# Side-chain substitutions in a minibinder against acylphosphatase

The site on acylphosphatase posed a mixed chemical problem. A helix presented both charged and nonpolar side chains, while the neighbouring strand offered acidic groups and backbone atoms available for hydrogen bonding. An 87-residue helical minibinder had to complement both surfaces at once. All structures and outcomes here came from computer models, not from measurement.

Target sequence: MAEQPLARLHGIVSGRVQGVGFRMFVRARARSLGLSGWVRNQEDGRSVELVAEGPRDRLDRLRALCAMGPPGALVDDVEWEWQEPTRALMSFEIRR

Starting binder: MKKDEEIKKLVLEIAKQIKEVAEKENSPKLMRVYKMLENYKDKPDVKKVGTKGLNLFQDMIYISKMETGKPPEVDDKHYENLKKLLK

Co-folded model of the target and the binder:
């Protein structure tokens, strides 16, 4: 089997990642990669949660972009989980 | 040698590789990637430690390529061995 299956990636990114354009960075990159999903600030003031669906290789690229972050972000930690895709996500949006 | 000890050894080697690339490229972002692994390496869930090592090694490759335009000068021997152990 050589095909890349649709995959789902769930992640928590921690650090100085709120108020620095992180969610907009993630949305722009995910849309450019053709991924669906969402990103939101967590109420702890210190982390961002995201879900993305699409080809594994594009999700790997989004993962690395999140670990890097935009200018002004200071990423202290990343936690990722591969999950079964829902196929219910239409585009990539910032979520409350 | 127990499987857990071998995983821990390979994670340490991967952390060294990330640090070396971060220093060679003068990359603050890659130095933070190194610190993520260094800060996690002694957590009790060895499989999660190993998985984090695999993920951060791959992240280093992509970040280095994005920052410099070419893949970093690093072999994948430790990464591939760790990947086998975690199957």
């Amino acid at each position: 089997m050589a095909e890349q299956p649709l995959a789902r990636l769930h992640g928590i990114v921690s650090g100085r990642v709120q108020g620095v354009g992180f969610r907009m960075f993630v949305r722009a990159r995910a849309r450019s990669l053709g991924l669906s999903g969402w990103v939101r600030n967590q109420e702890d003031g210190r982390s961002v949660e995201l879900v993305a669906e699409g080809p594994r290789d594009r999700l790997d690229r989004l993962r690395a972009l999140c670990a890097m972050g935009p200018p002004g972000a200071l990423v202290d930690d990343v936690e990722w989980e591969w999950q079964e895709p829902t196929r219910a996500l239409m585009s990539f949006e910032i979520r409350r | 040698m127990k499987k857990d000890e071998e995983i821990k050894k390979l994670v340490l080697e991967i952390a060294k590789q990330i640090k070396e690339v971060a220093e060679k490229e003068n990359s603050p972002k890659l130095m933070r990637v190194y610190k993520m692994l260094e800060n996690y390496k002694d957590k009790p869930d060895v499989k999660k430690v190993g998985t984090k090592g695999l993920n951060l090694f791959q992240d280093m490759i992509y970040i280095s390529k994005m920052e410099t335009g070419k893949p970093p000068e690093v072999d994948d021997k430790h990464y591939e061995n760790l990947k086998k152990l975690l199957k």

Each round made substitutions in the running best, initially the starting binder, and was compared with it.

## 1. R32H and M66I

Binder R32 lay against target L74, hydrogen-bonded to the V75 backbone and formed a salt bridge with D76, while binder M66 rested on target L65 and M68. With R32H and M66I, predicted binding was weaker, and neither was kept. Both new residues only grazed the target. Histidine, shorter and mostly neutral, probably could not replace arginine's polar bonds.

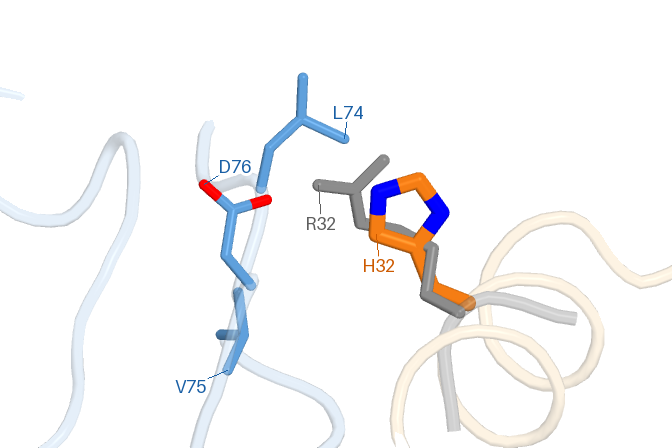
R32H near target L74, V75 and D76, with the old side chain gray, the new one orange and target residues blue. Each close-up shows one of several predicted models, with close polar atoms joined by dashes; the discussion ignores those that don't recur across predictions.

## 2. R32Y and Y62K

R32Y replaced the same arginine, and Y62K replaced a ring lying against R61 and A64 of the target helix. The variant was predicted to bind far more weakly and was dropped. It could not be placed reliably. Losing the charge opposite target D76, or adding one near target R61, could each have contributed.

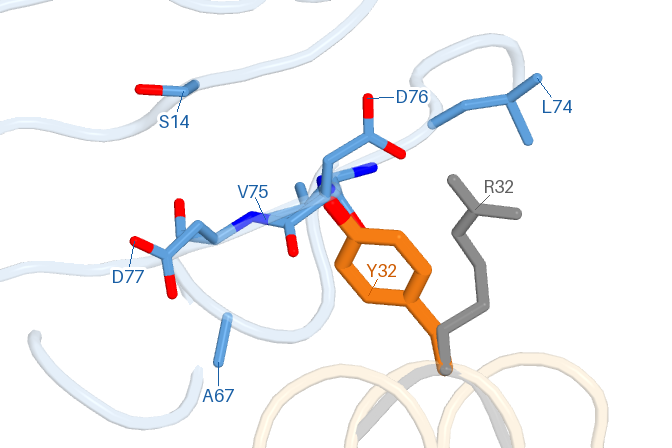
R32Y, overlaid on the earlier pose, with target residues including L74, V75 and D76.

## 3. K52A

K52A removed a lysine in the binder's third helix that paired with target D77 and hydrogen-bonded to the V78 backbone. Predicted affinity fell sharply, so the lysine stayed. No dependable binding geometry emerged. Alanine can make neither bond, which suggested that K52 anchored the binder to the strand.

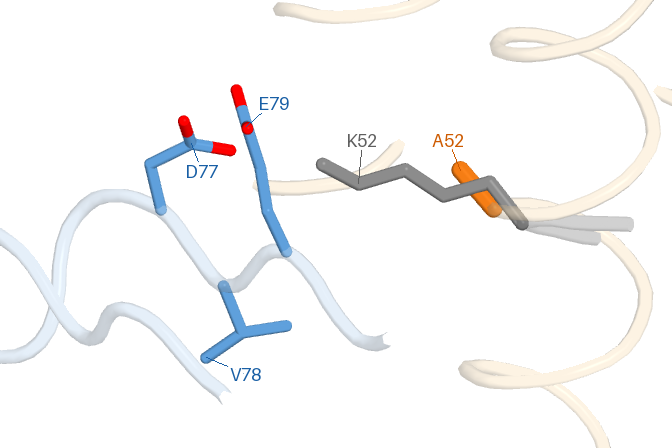
K52A beside target D77, V78 and E79.

## 4. N55D and I63L

Binder N55 rested on target R63, and binder I63 on target M68. After N55D and I63L, the modelled interaction became much weaker, and both were discarded. The binder's placement was uncertain, leaving no contacts to explain why such modest changes cost so much.

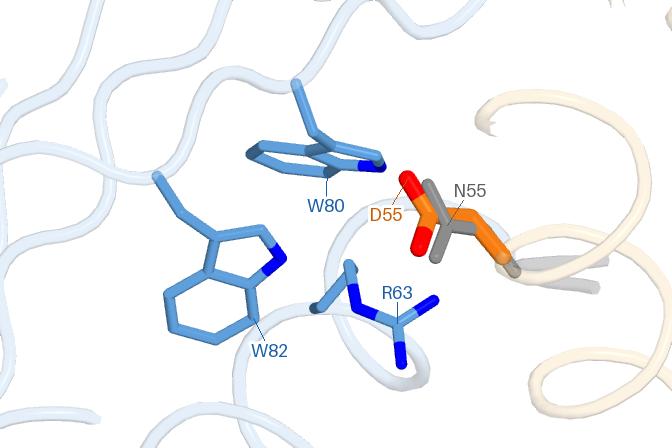
N55D with target R63, W80 and W82.

## 5. K29Q and I63L

I63L was next paired with K29Q, at a lysine that touched target M68 and hydrogen-bonded to the backbone of M68 and A73. Predicted binding was far weaker, and the pair was rejected. Binder Q29 still touched target M68 but lost the hydrogen bonds, and binder L63 met target A64 and M68. Binder R32 also lost its bonds to target V75 and D76, and binder M36 its contact with D76, suggesting a loosened hold on the strand.

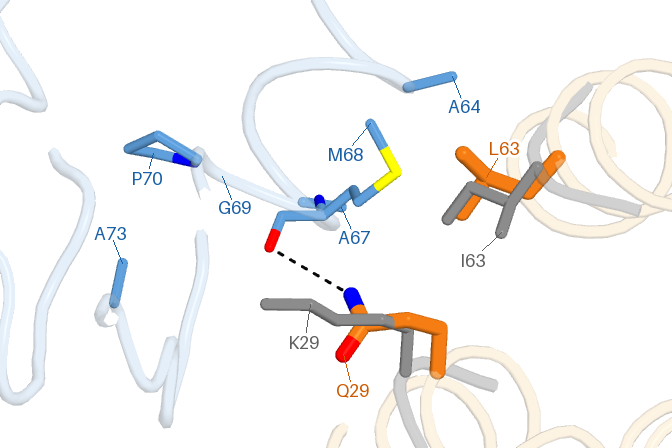
K29Q and I63L with target residues including A64, M68 and A73.

## 6. K29Q and N55D

This round combined K29Q, at the lysine bonded to the target backbone, with N55D, opposite target R63. Predicted affinity was lower, and the starting binder remained the running best. Binder D55 gained a salt bridge and a backbone hydrogen bond with target R63, but Q29 again lacked the lysine's hydrogen bonds, and binder R32 lost its bond to target V75. Both larger losses in this set of pairings included I63L, which implicated it without isolating it.

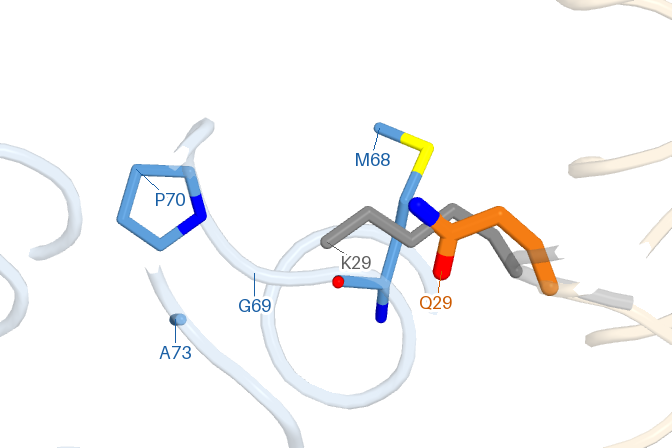
K29Q with target M68, G69, P70 and A73.

## 7. R32H

R32H was tested alone, removing the arginine that engaged target L74, V75 and D76. The variant was predicted to bind much more weakly and was set aside. Its position on the target was unresolved. Histidine alone was thus enough to do the damage, although the contacts did not explain why the loss had been smaller alongside M66I.

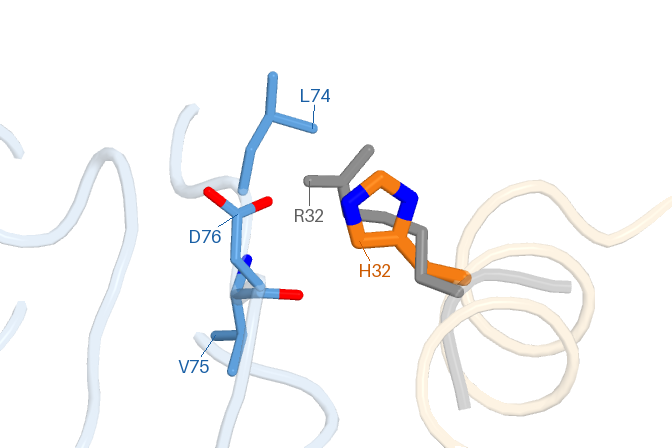
R32H opposite target L74, V75 and D76.

## 8. Q58G

Q58G removed a side chain in the binder's third helix that hydrogen-bonded to target R63. Predicted binding was stronger, and this became the running best. Glycine made little contact with target R63, but binder N55 gained a backbone hydrogen bond to it, and binder D59 now lay against it. Removing the glutamine may have let the arginine settle closer, outweighing glycine's usual cost in a helix.

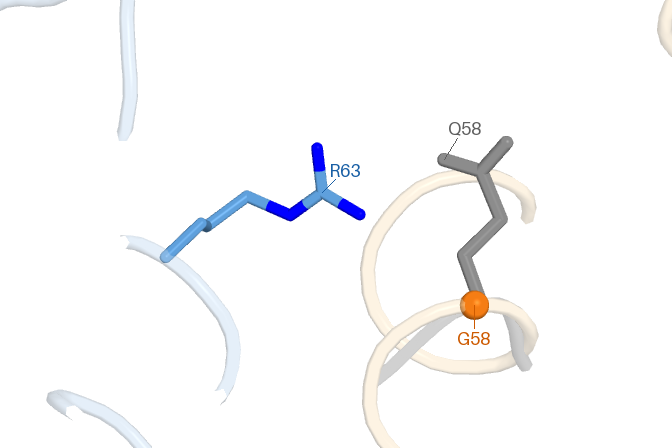
Q58G next to target R63.

## 9. R32S and Y40L

R32S shortened the arginine on the target strand, and Y40L replaced a tyrosine that brushed target E79. The modelled interaction weakened, so neither was retained. Binder S32 only skimmed target V75, and binder L40 had no lasting contact. The lost arginine bonds were the likelier cause.

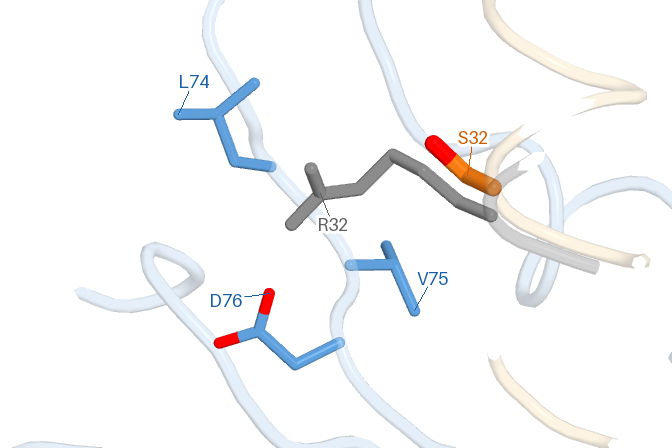
R32S with target L74, V75 and D76.

## 10. R32K

R32K put a different cation in place of the arginine contacting target L74, V75 and D76. Predicted affinity was far lower, and the arginine stayed. Lysine preserved the salt bridge to target D76 but lost L74 and the V75 backbone, while binder D59 no longer lay against target R63. Charge alone appeared insufficient without arginine's broad, flat guanidinium group.

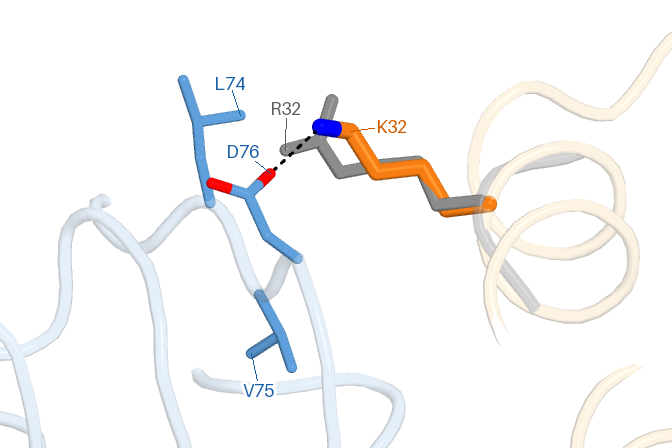
R32K facing target L74, V75 and D76.

## 11. R32M

R32M exchanged the same strand-binding arginine for a long, uncharged side chain. This design was predicted to bind far more weakly and was not kept. Methionine touched target D76 without polar bonds, and binder D59 lost contact with target A67. Length alone apparently did not suffice either.

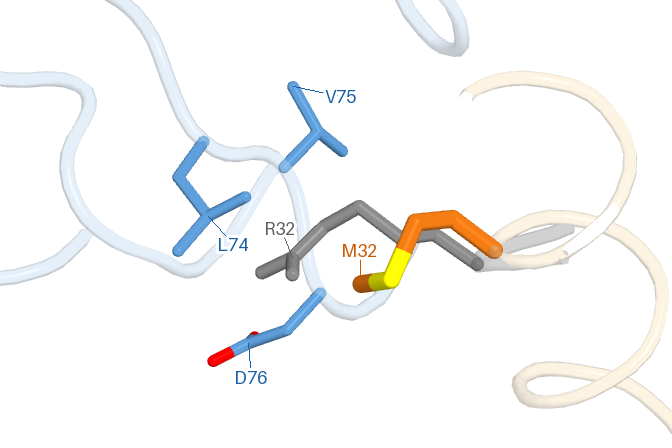
R32M alongside target L74, V75 and D76.

## 12. M66V

M66V shortened the methionine resting on target L65 and M68. Predicted binding was essentially unchanged, and the running best kept methionine. Valine still met target M68 but not L65, suggesting that the latter contact contributed little.

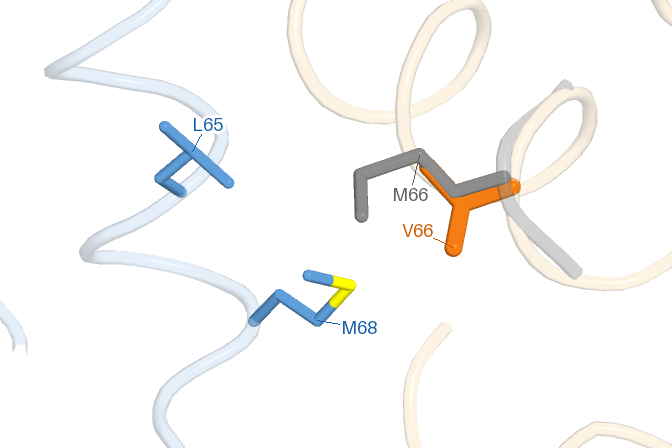
M66V with target L65 and M68.

## 13. K52R and L56K

K52R altered the lysine that by then paired with target D77 and E79 and bonded to the V78 backbone. L56K replaced a leucine lightly touching target V78. The modelled interaction became far weaker, and both were dropped. No trustworthy arrangement was found. Arginine may have fitted poorly, or the added charge may have been unwelcome beside a valine.

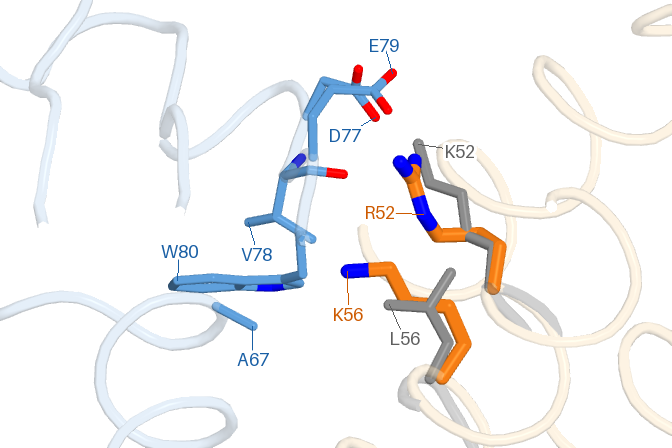
K52R and L56K, overlaid on the earlier pose, with target residues including D77, V78 and E79.

## 14. D59A and Y62F

Binder D59 formed a salt bridge with target R63 and lay against R63, A64 and A67, while binder Y62 contacted target R61 and A64. D59A with Y62F gave much lower predicted affinity and was rejected. The model did not settle on a placement. Losing the salt bridge was a plausible cause, though the missing tyrosine hydroxyl could not be excluded.

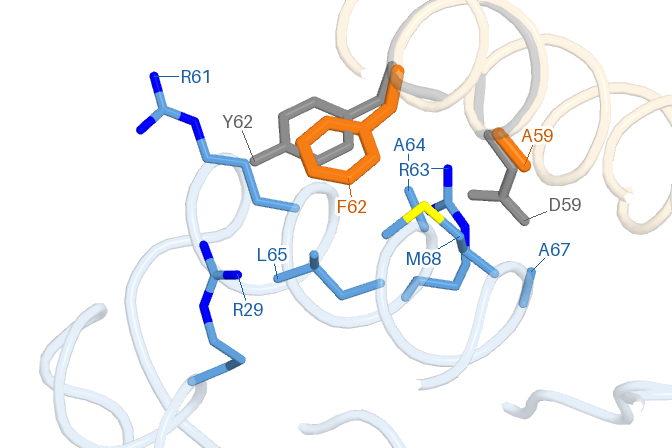
D59A and Y62F, overlaid on the earlier pose, with target residues including R61, R63, A64 and A67.

## 15. K52Y and I63S

K52Y replaced the lysine bound to target D77, V78 and E79, and I63S the isoleucine lying on target A67 and M68. Predicted binding was much weaker, and the running best stood. The binder docked differently, with Y52 on target Q83 and S63 glancing off target A88. Removing charged and nonpolar contacts together probably destabilised the original arrangement.

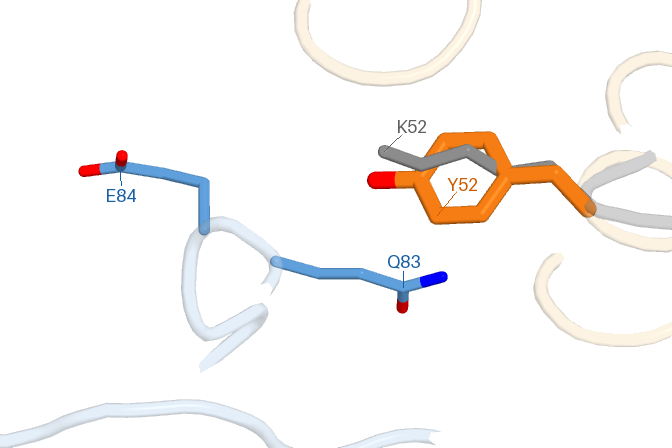
K52Y with target Q83 and E84, the old binder overlaid on the new pose.

## 16. R32H and G58A

R32H again replaced the arginine on the target strand, now with G58A at the glycine just touching target R63. Predicted affinity dropped steeply, and neither was carried forward. The complex had no reliable geometry. Because R32H alone had behaved similarly, alanine's effect remained unknown.

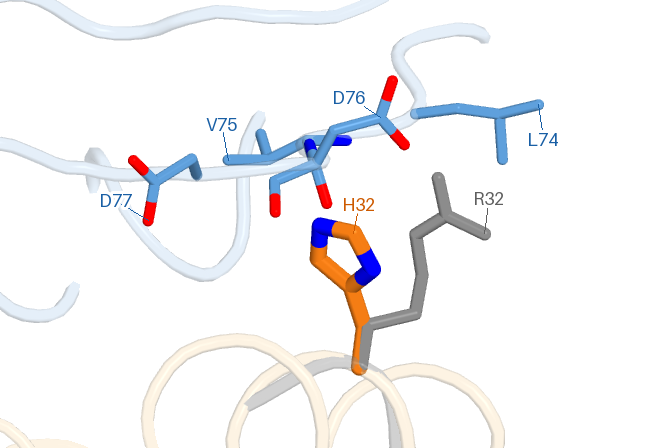
R32H, overlaid on the earlier pose, with target L74, V75, D76 and D77.

## 17. T51Q and Y62I

T51Q changed a threonine with no persistent target contact, and Y62I the tyrosine on target R61 and A64. The variant was predicted to bind more tightly and became the running best. Binder Q51 brushed target W82, and binder I62 lay against target D60 and A64. Binder K52 lost its salt bridge to target E79, and binder D59 its contact with target A67. The compact isoleucine may have suited the helix surface better, but the two substitutions were not tested separately.

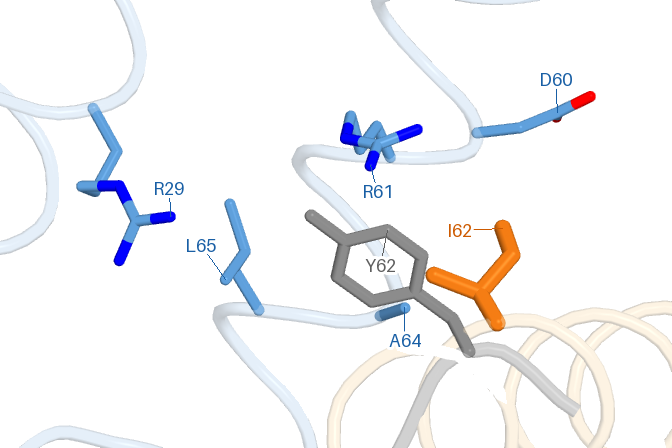
Y62I with target residues including D60, R61 and A64.

## 18. R32W and M36R

R32W replaced the arginine at target L74 to D76, and M36R a methionine lying along target V75 to V78. The modelled interaction was far weaker, so both were discarded. The binder could not be positioned with confidence. An arginine one helical turn along evidently failed to compensate, and the strand may also have missed methionine's nonpolar cover.

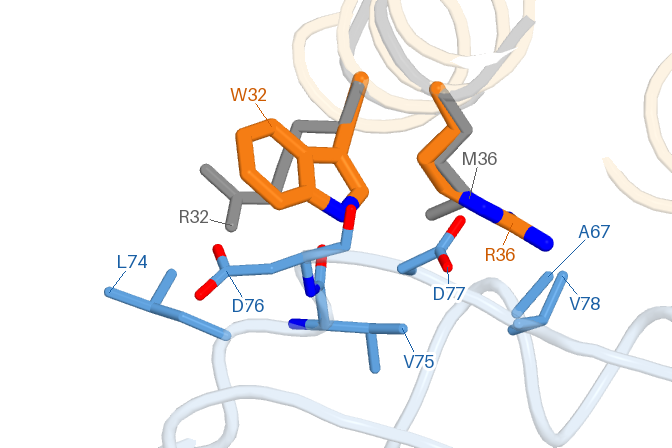
R32W and M36R, overlaid on the earlier pose, with target residues including L74 to V78.

## 19. Y40S and K87Q

Y40S and K87Q changed two binder residues that had no sustained target contact, in the second helix and at the C-terminus. Predicted affinity was higher, and both were kept. Neither new residue engaged the target, yet binder K52 regained its salt bridge to target E79, and binder N55 hydrogen-bonded to target W82. Any effect was presumably indirect and could not be assigned to either substitution.

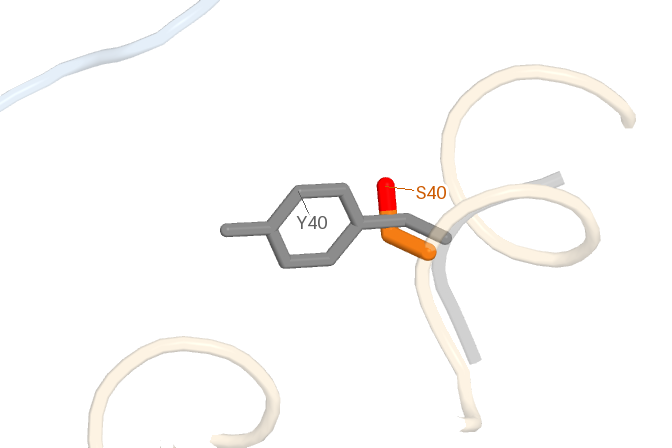
Y40S, with no target residue close enough to be drawn.

## The final design and what the predictions favored

The best design carried Y40S, T51Q, Q58G, Y62I and K87Q. It was predicted to bind far more tightly than the starting binder, through a confidently modelled interface.

Final binder: MKKDEEIKKLVLEIAKQIKEVAEKENSPKLMRVYKMLENSKDKPDVKKVGQKGLNLFGDMIIISKMETGKPPEVDDKHYENLKKLLQ

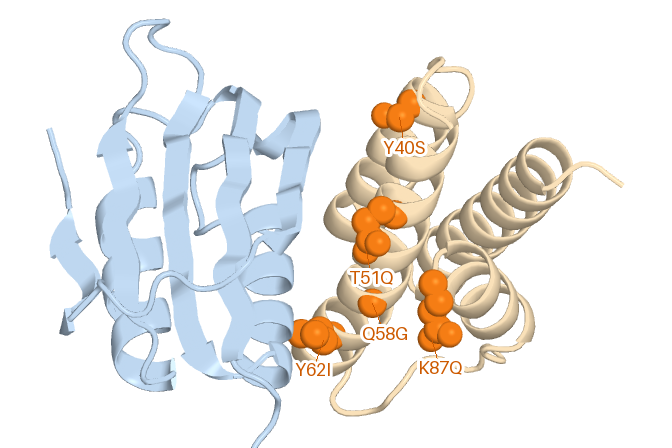
The final complex, with the target pale blue, the binder pale orange and side chains differing from the start as orange spheres.

Along the target strand, the predictions favored long cations that also reached the backbone: binder R32 at target V75 and D76, and binder K52 at target D77, V78 and E79. Every variant replacing either had weaker predicted binding, even when the charge was preserved. Binder M36 covered the strand between them, and binder K29 bonded to the backbone of target M68, though neither was varied alone.

On the target helix, the favored design met R63 with a neutral N55 and an acidic D59, leaving room with glycine at binder position 58. Nonpolar binder residues I62, I63 and M66 covered target A64, L65 and M68, with valine tolerated at position 66. The predictions argued most clearly against replacing binder R32 or K52, and more tentatively against disturbing binder K29, M36, D59 or I63.